# Nanobody variants against a RelE/ParE family toxin

The target was a bacterial RelE/ParE family toxin from a type II toxin-antitoxin system.

Target sequence: MNDYNVVLSQEAEADLQDYIDYIMSTYKYKAPLTALRHYEDIFNILRTLNNMPESYSIQTGTSFLRFGANVRRINYKKMAIIYTVHGGIVYIHRIIAANLIKNL

Starting nanobody (VHH), numbered sequentially along the chain: QVQLQESGGGLVQPGGSLRLSCAASGFDFRIHFMKWVRQAPEKGLEWVSTIYMASILIYYKDSVKGRFTVSRDNAKNTLYLQMNSLKPEDAAQYYCARRKPGSLDYGYRGQGTQVTVSS

All structures and mutation effects described here were computed, and none was measured experimentally.

## CDR1 and CDR2 around target Glu13 and Tyr39

In round 1, the binder bearing F33R and M53I was predicted to hold the target far more weakly than the starting design, which remained the current lead. CDR1's Phe33 had rested against target Glu13, Leu16 and Tyr39, and CDR2's Met53 against the same tyrosine. The variant could not be placed reliably. Burying a charge at position 33 may have been costly, but the mutations were not separated.

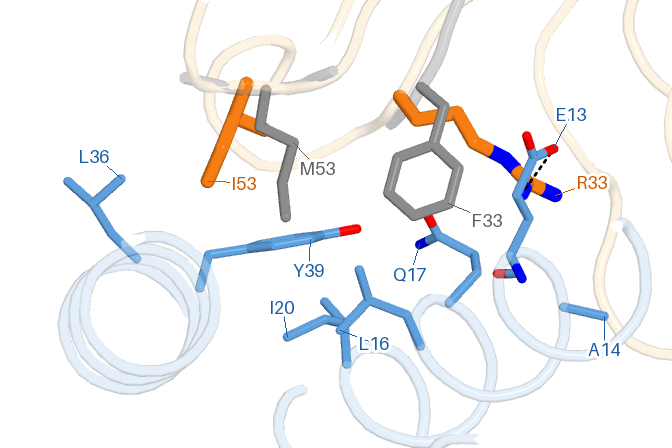
F33R and M53I near target Glu13, Leu16 and Tyr39, with old side chains in gray, new ones in orange and target residues in blue. Throughout, dashed lines are the polar contacts of just the one model drawn; the discussion ignores those that don't recur across predictions.

M53N, in round 2, improved predicted binding and was carried forward. The smaller, polar Asn53 lay against target Phe43 instead of Tyr39. Binder Leu57 gained contact with target Leu46, while binder Phe33 left target Tyr39. The benefit may have come from CDR2 settling differently on this hydrophobic surface.

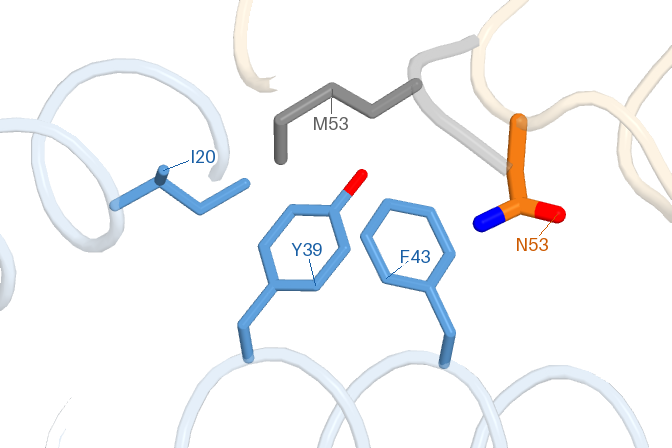
M53N beside target Ile20, Tyr39 and Phe43.

When Y52P was modeled in round 3, the complex was destabilized, and the mutation was dropped. Tyr52 in CDR2 had touched target Leu8 and hydrogen-bonded to target Glu13, whereas proline met target Phe43. The binder shifted, and its Tyr59 lost its packing and hydrogen bond with target Val6. Proline's constrained backbone may have distorted the loop.

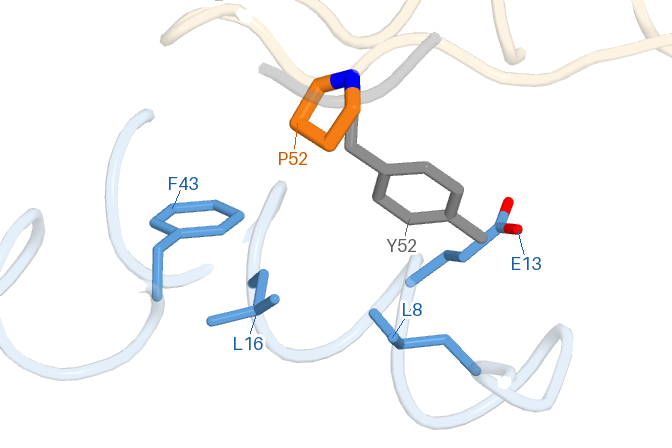
Y52P with target Leu8, Glu13, Leu16 and Phe43.

Round 4 placed K35I at the end of CDR1, which greatly weakened predicted binding and was not kept. Binder Lys35 had formed a salt bridge with target Glu13, and with isoleucine no dependable binding arrangement emerged. A short hydrocarbon side chain cannot balance a carboxylate, so this charge pair was probably an anchor.

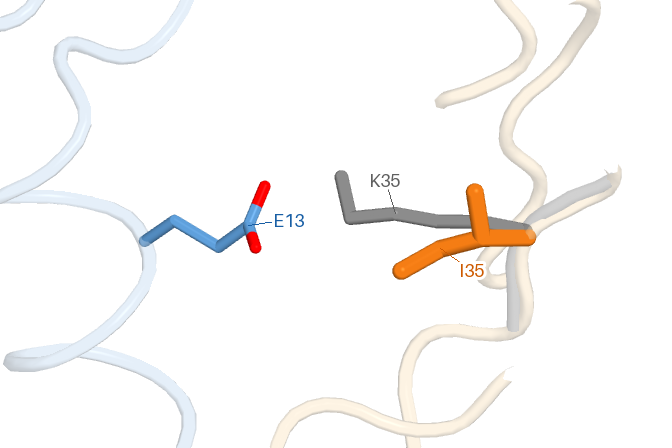
K35I near target Glu13, with the variant overlaid on the earlier design's pose.

## The hydrophobic surface from target Met24 to Phe43

Carrying I31Y and I56F in round 5, the modeled complex appeared more stable than the current lead and replaced it. In CDR1, Tyr31 kept the backbone hydrogen bond to target Gln17 and contact with target Met24, but exchanged target Ile20 for Tyr39. In CDR2, Phe56 covered target Phe43, Leu46 and Arg47 as isoleucine had, while binder Leu57 lost target Leu46. The aromatic rings may have filled these sites better, though neither could be credited alone.

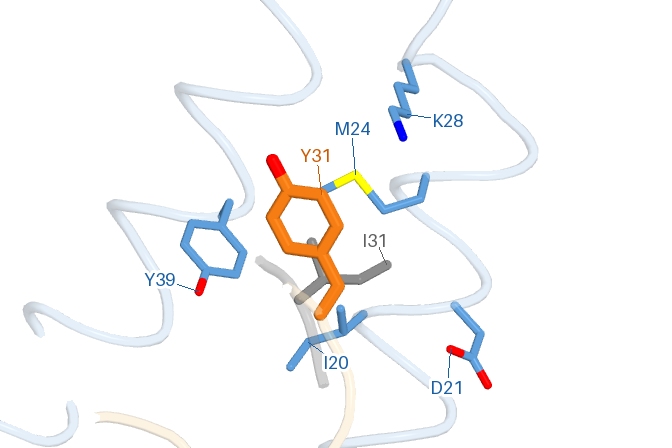
I31Y among target Ile20, Met24 and Tyr39.

In round 6, the binder bearing N53M was predicted to bind less well than the current lead, so Asn53 stayed. By now the asparagine had no persistent target contact. Methionine reached target Tyr39, as did binder Phe33, but binder Phe56 lost target Leu46, and the salt bridge from binder Asp28 to target Lys28 broke. Those losses may have outweighed the gains in this background.

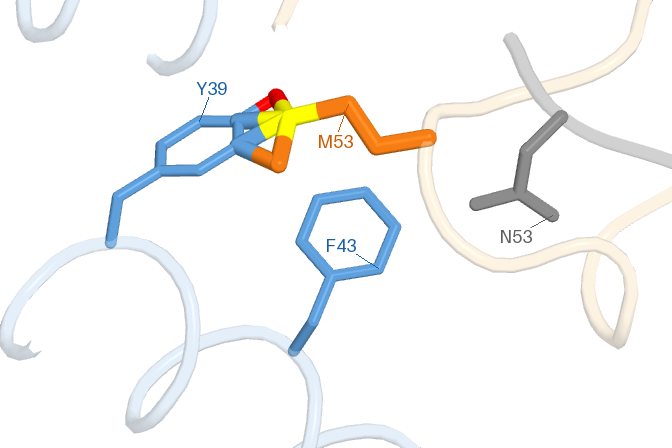
N53M next to target Tyr39 and Phe43.

Y52G with F56N, in round 7, severely impaired predicted binding and was set aside. Binder Tyr52 had come to lie against target Ile20, Tyr39 and Phe43, where glycine made no lasting contact. Binder Asn56 kept target Phe43 but not Leu46 or Arg47. The salt bridge to target Lys28 also went, although binder Tyr31 and Leu57 found new contacts. A polar side chain on this hydrophobic patch may have contributed to the decline.

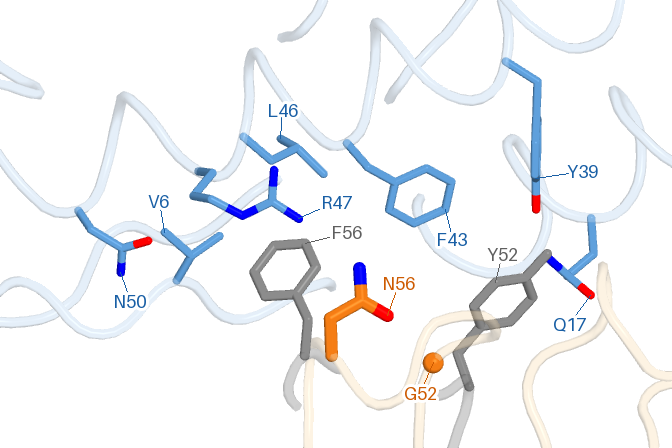
Y52G and F56N with target Tyr39, Phe43, Leu46 and Arg47.

## The acidic helix face at target Glu13 and Asp18

When T50F, Y59H and R99Y were modeled in round 8, the complex was strongly destabilized, and the current lead stood. In CDR2, Thr50 had grazed target Glu13, and Tyr59 had hydrogen-bonded to the backbone of target Val6. CDR3's Arg99 had lain across target Ala14 and formed a salt bridge with target Asp18. Losing that charge plausibly hurt, but the variant's placement was too uncertain to show a cause.

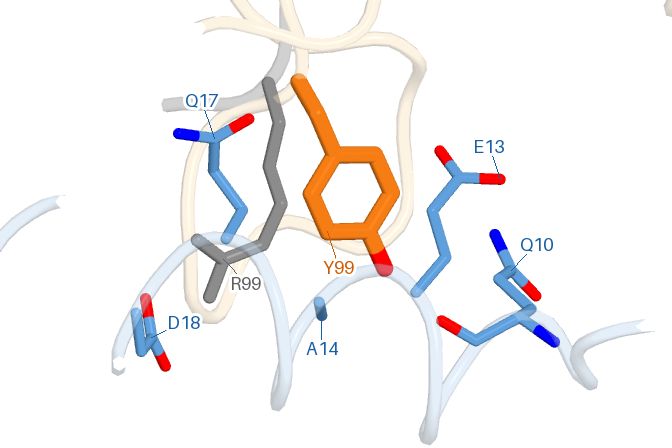
R99Y near target Ala14 and Asp18, with the variant superimposed on the earlier design's pose.

Round 9 combined H32Y and K35Y in CDR1 with R99G in CDR3, which sharply weakened predicted binding. None was retained. Binder His32 had hydrogen-bonded to target Gln17, while binder Lys35 and Arg99 had paired with target Glu13 and Asp18. No trustworthy structure resulted, possibly because those acids had lost their positive partners.

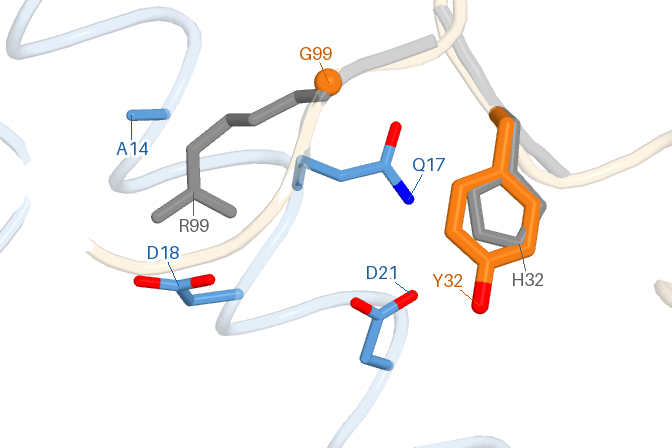
H32Y and R99G near target Ala14, Gln17 and Asp18, with the variant set onto the earlier design's pose.

## Target Tyr39 and the neighboring helix

Carrying Y52G, N53M and F56L in round 10, the complex appeared more stable in the model, and this variant became the current lead. The binder shifted, gathering CDR2 around target Tyr39. Binder Gly52 only brushed that ring, while Met53 took over the contacts with target Ile20 and Tyr39 that binder Tyr52 had made. Binder Leu56 lay on target Tyr39 and Phe43, giving up Leu46 and Arg47. Binder Met53 and Leu56 also made backbone hydrogen bonds to target Tyr39.

Binder Phe33 and Leu57 joined this cluster, and binder Tyr31 moved from target Tyr39 to Pro32. The salt bridge to target Lys28 and the hydrogen bond to target Val6 were lost. N53M had fared worse alone, and Y52G far worse with F56N, so the gain seemed to depend on the combination. Removing the ring at binder position 52 may have made room for methionine.

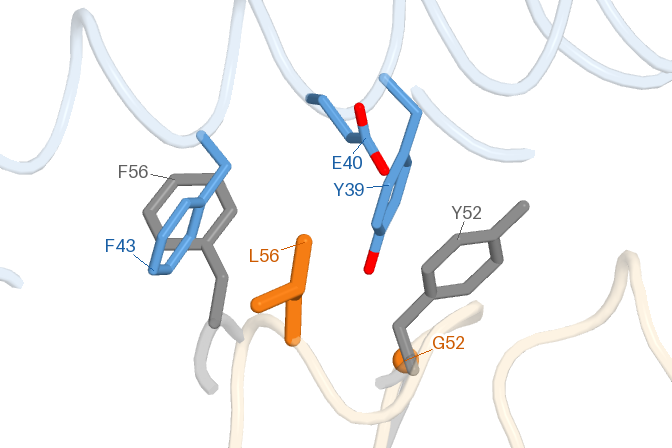
F56L and Y52G at target Tyr39, Glu40 and Phe43, with the old binder overlaid on the new pose.

In round 11, the binder bearing F33L, G52I and Y59T was predicted to bind far worse than the current lead and was discarded. Binder Leu33 kept target Glu13 and the backbone hydrogen bond to Gln17, but no longer reached Leu16 or Tyr39. Binder Ile52 met target Phe43, and Thr59 traded target Leu8 for a glancing contact with Val6. Despite new contacts elsewhere, CDR2's backbone hydrogen bonds to target Tyr39 disappeared, suggesting that the cluster had loosened.

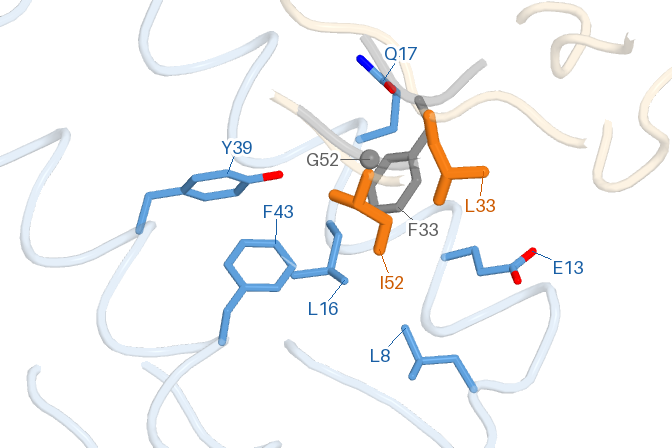
F33L and G52I with target Glu13, Leu16, Tyr39 and Phe43.

R99Q, in round 12, impaired predicted binding, so CDR3 kept its arginine. Glutamine still lay against target Ala14 but, being neutral, could not form the salt bridge with target Asp18. This single mutation pointed to the charge itself as useful.

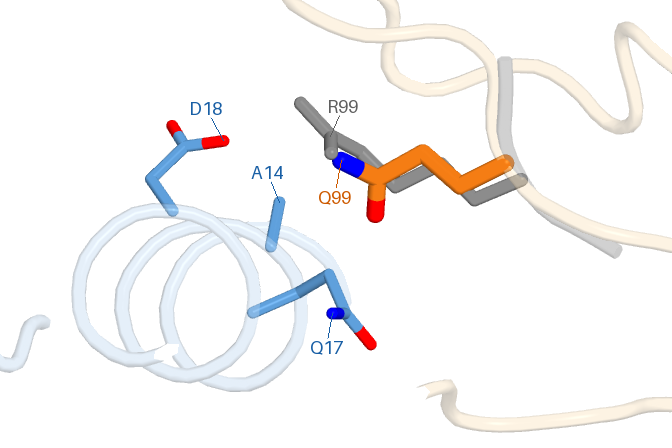
R99Q facing target Ala14, Gln17 and Asp18.

When H32Y and M53F were modeled in round 13, the complex lost stability, and neither was adopted. Binder His32 had only skimmed target Gln17 and Asp21, whereas tyrosine sat against that glutamine. Binder Phe53 preserved methionine's contacts with target Ile20 and Tyr39, including the backbone hydrogen bond, and added target Gln17. The contacts did not explain the decline.

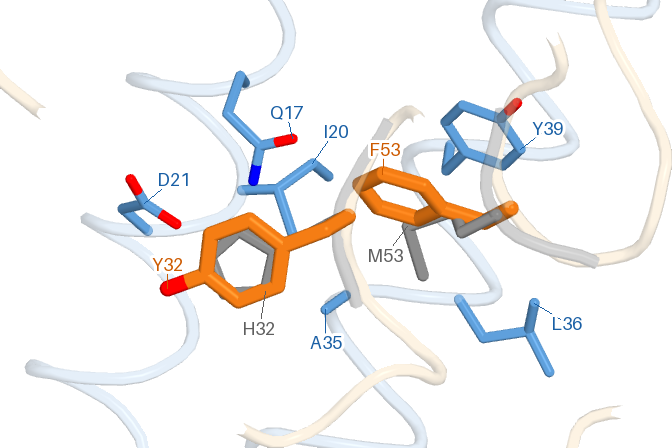
H32Y and M53F around target Gln17, Ile20, Asp21 and Tyr39.

Round 14 introduced M53W in CDR2 and R99W in CDR3, which weakened predicted binding severely and left the current lead unchanged. The variant had no well-defined position on the target. Tryptophan may have been too bulky for methionine's site by target Ile20 and Tyr39, and it could not replace arginine's charge opposite target Asp18.

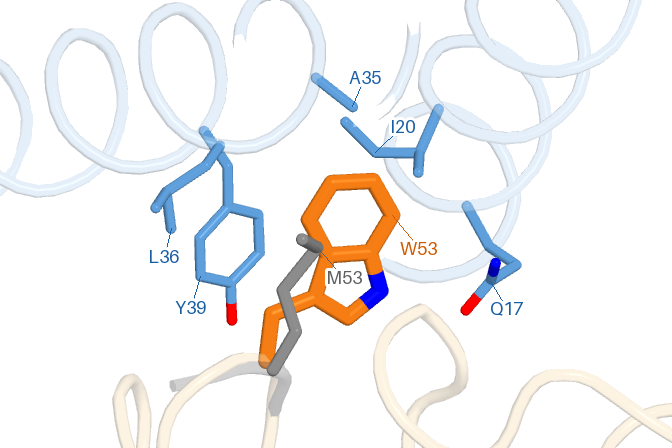
M53W near target Ile20, Leu36 and Tyr39, with the variant placed on the earlier design's pose.

## The aromatic pair of target Tyr39 and Phe43

Carrying F33Y and L56M in round 15, the computed complex appeared less stable than the current lead, which was retained. Binder Tyr33 stayed on target Glu13 and Gln17 but lost Leu16 and Tyr39, perhaps because its hydroxyl suited that nonpolar space poorly. Binder Met56 kept target Tyr39 and Phe43 and added Glu40, but lacked the backbone hydrogen bond. A new hydrogen bond from binder His32 to target Gln17 apparently did not compensate.

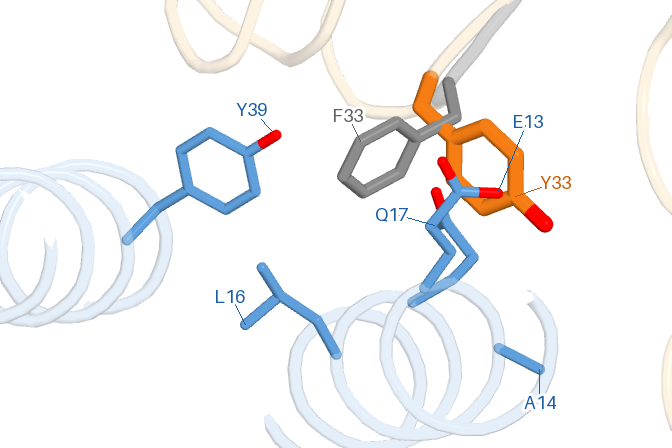
F33Y among target Glu13, Leu16, Gln17 and Tyr39.

In round 16, the binder bearing H32Y, K35Y and L56G was predicted to hold the target far less well than the current lead and was dropped. Binder Tyr32 again met target Gln17, and Tyr35 replaced the salt bridge to target Glu13 with a hydrogen bond. Binder Arg99 left target Ala14 and Asp18 to pair with that glutamate, while binder Gly56 scarcely reached target Tyr39 and Phe43. Lost charge pairing and lost hydrophobic contact could each have contributed.

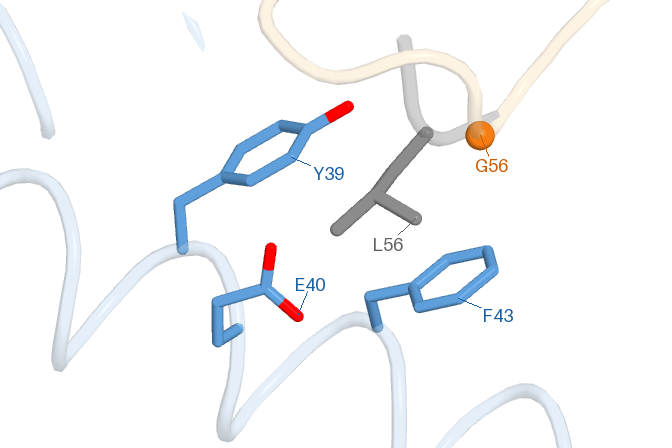
L56G opposite target Tyr39, Glu40 and Phe43.

M53F with L56F, in round 17, reduced predicted binding and was not carried forward. Binder Phe53 reproduced methionine's contacts, but Phe56 only grazed target Phe43 and lost leucine's packing and backbone hydrogen bond with target Tyr39. Phe56 had belonged to an earlier lead, so its fit probably depended on how CDR2 sat.

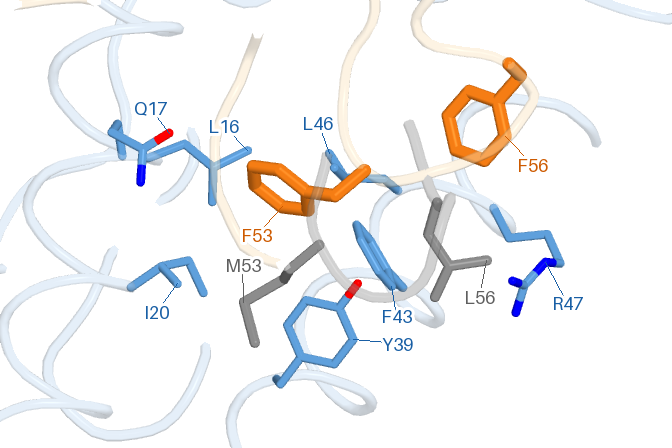
M53F and L56F with target Ile20, Tyr39 and Phe43.

## The whole interface

The best design was that of round 10, predicted to bind far better than the start. It carried I31Y, Y52G and I56L, with position 53 back at methionine.

Final sequence: QVQLQESGGGLVQPGGSLRLSCAASGFDFRYHFMKWVRQAPEKGLEWVSTIGMASLLIYYKDSVKGRFTVSRDNAKNTLYLQMNSLKPEDAAQYYCARRKPGSLDYGYRGQGTQVTVSS

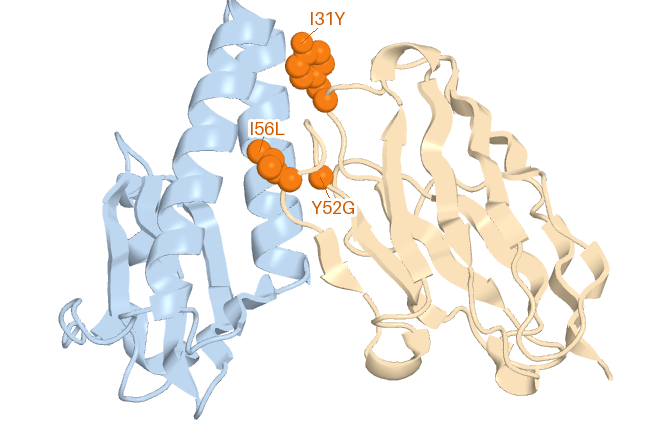
The final complex, with the target in pale blue, the binder in pale orange and side chains that differ from the start as orange spheres.

The predictions favored positive side chains opposite the target's acidic helix: binder Lys35 for target Glu13, and binder Arg99 for target Asp18. Single mutations supported each, and every variant lacking either fared worse.

They also favored a fitted hydrophobic cluster around target Tyr39 and Phe43. In the confidently modeled final interface, this came from binder Phe33, a flexible Met53 beside a small Gly52, and the aliphatic Leu56 and Leu57, reinforced by backbone hydrogen bonds. Around it, binder Tyr31 covered target Met24 and Pro32, binder Tyr59 met target Leu8, and binder Leu104 met target Glu11.

The predictions disfavored neutralizing binder positions 35 or 99 and placing proline at 52. On weaker evidence from combined mutations, they also disfavored replacing Phe33, tyrosine at 32, large aromatics at 53, and glycine or asparagine at 56. Binder positions 52, 53 and 56 were best judged together, because a side chain's predicted value changed with its neighbors.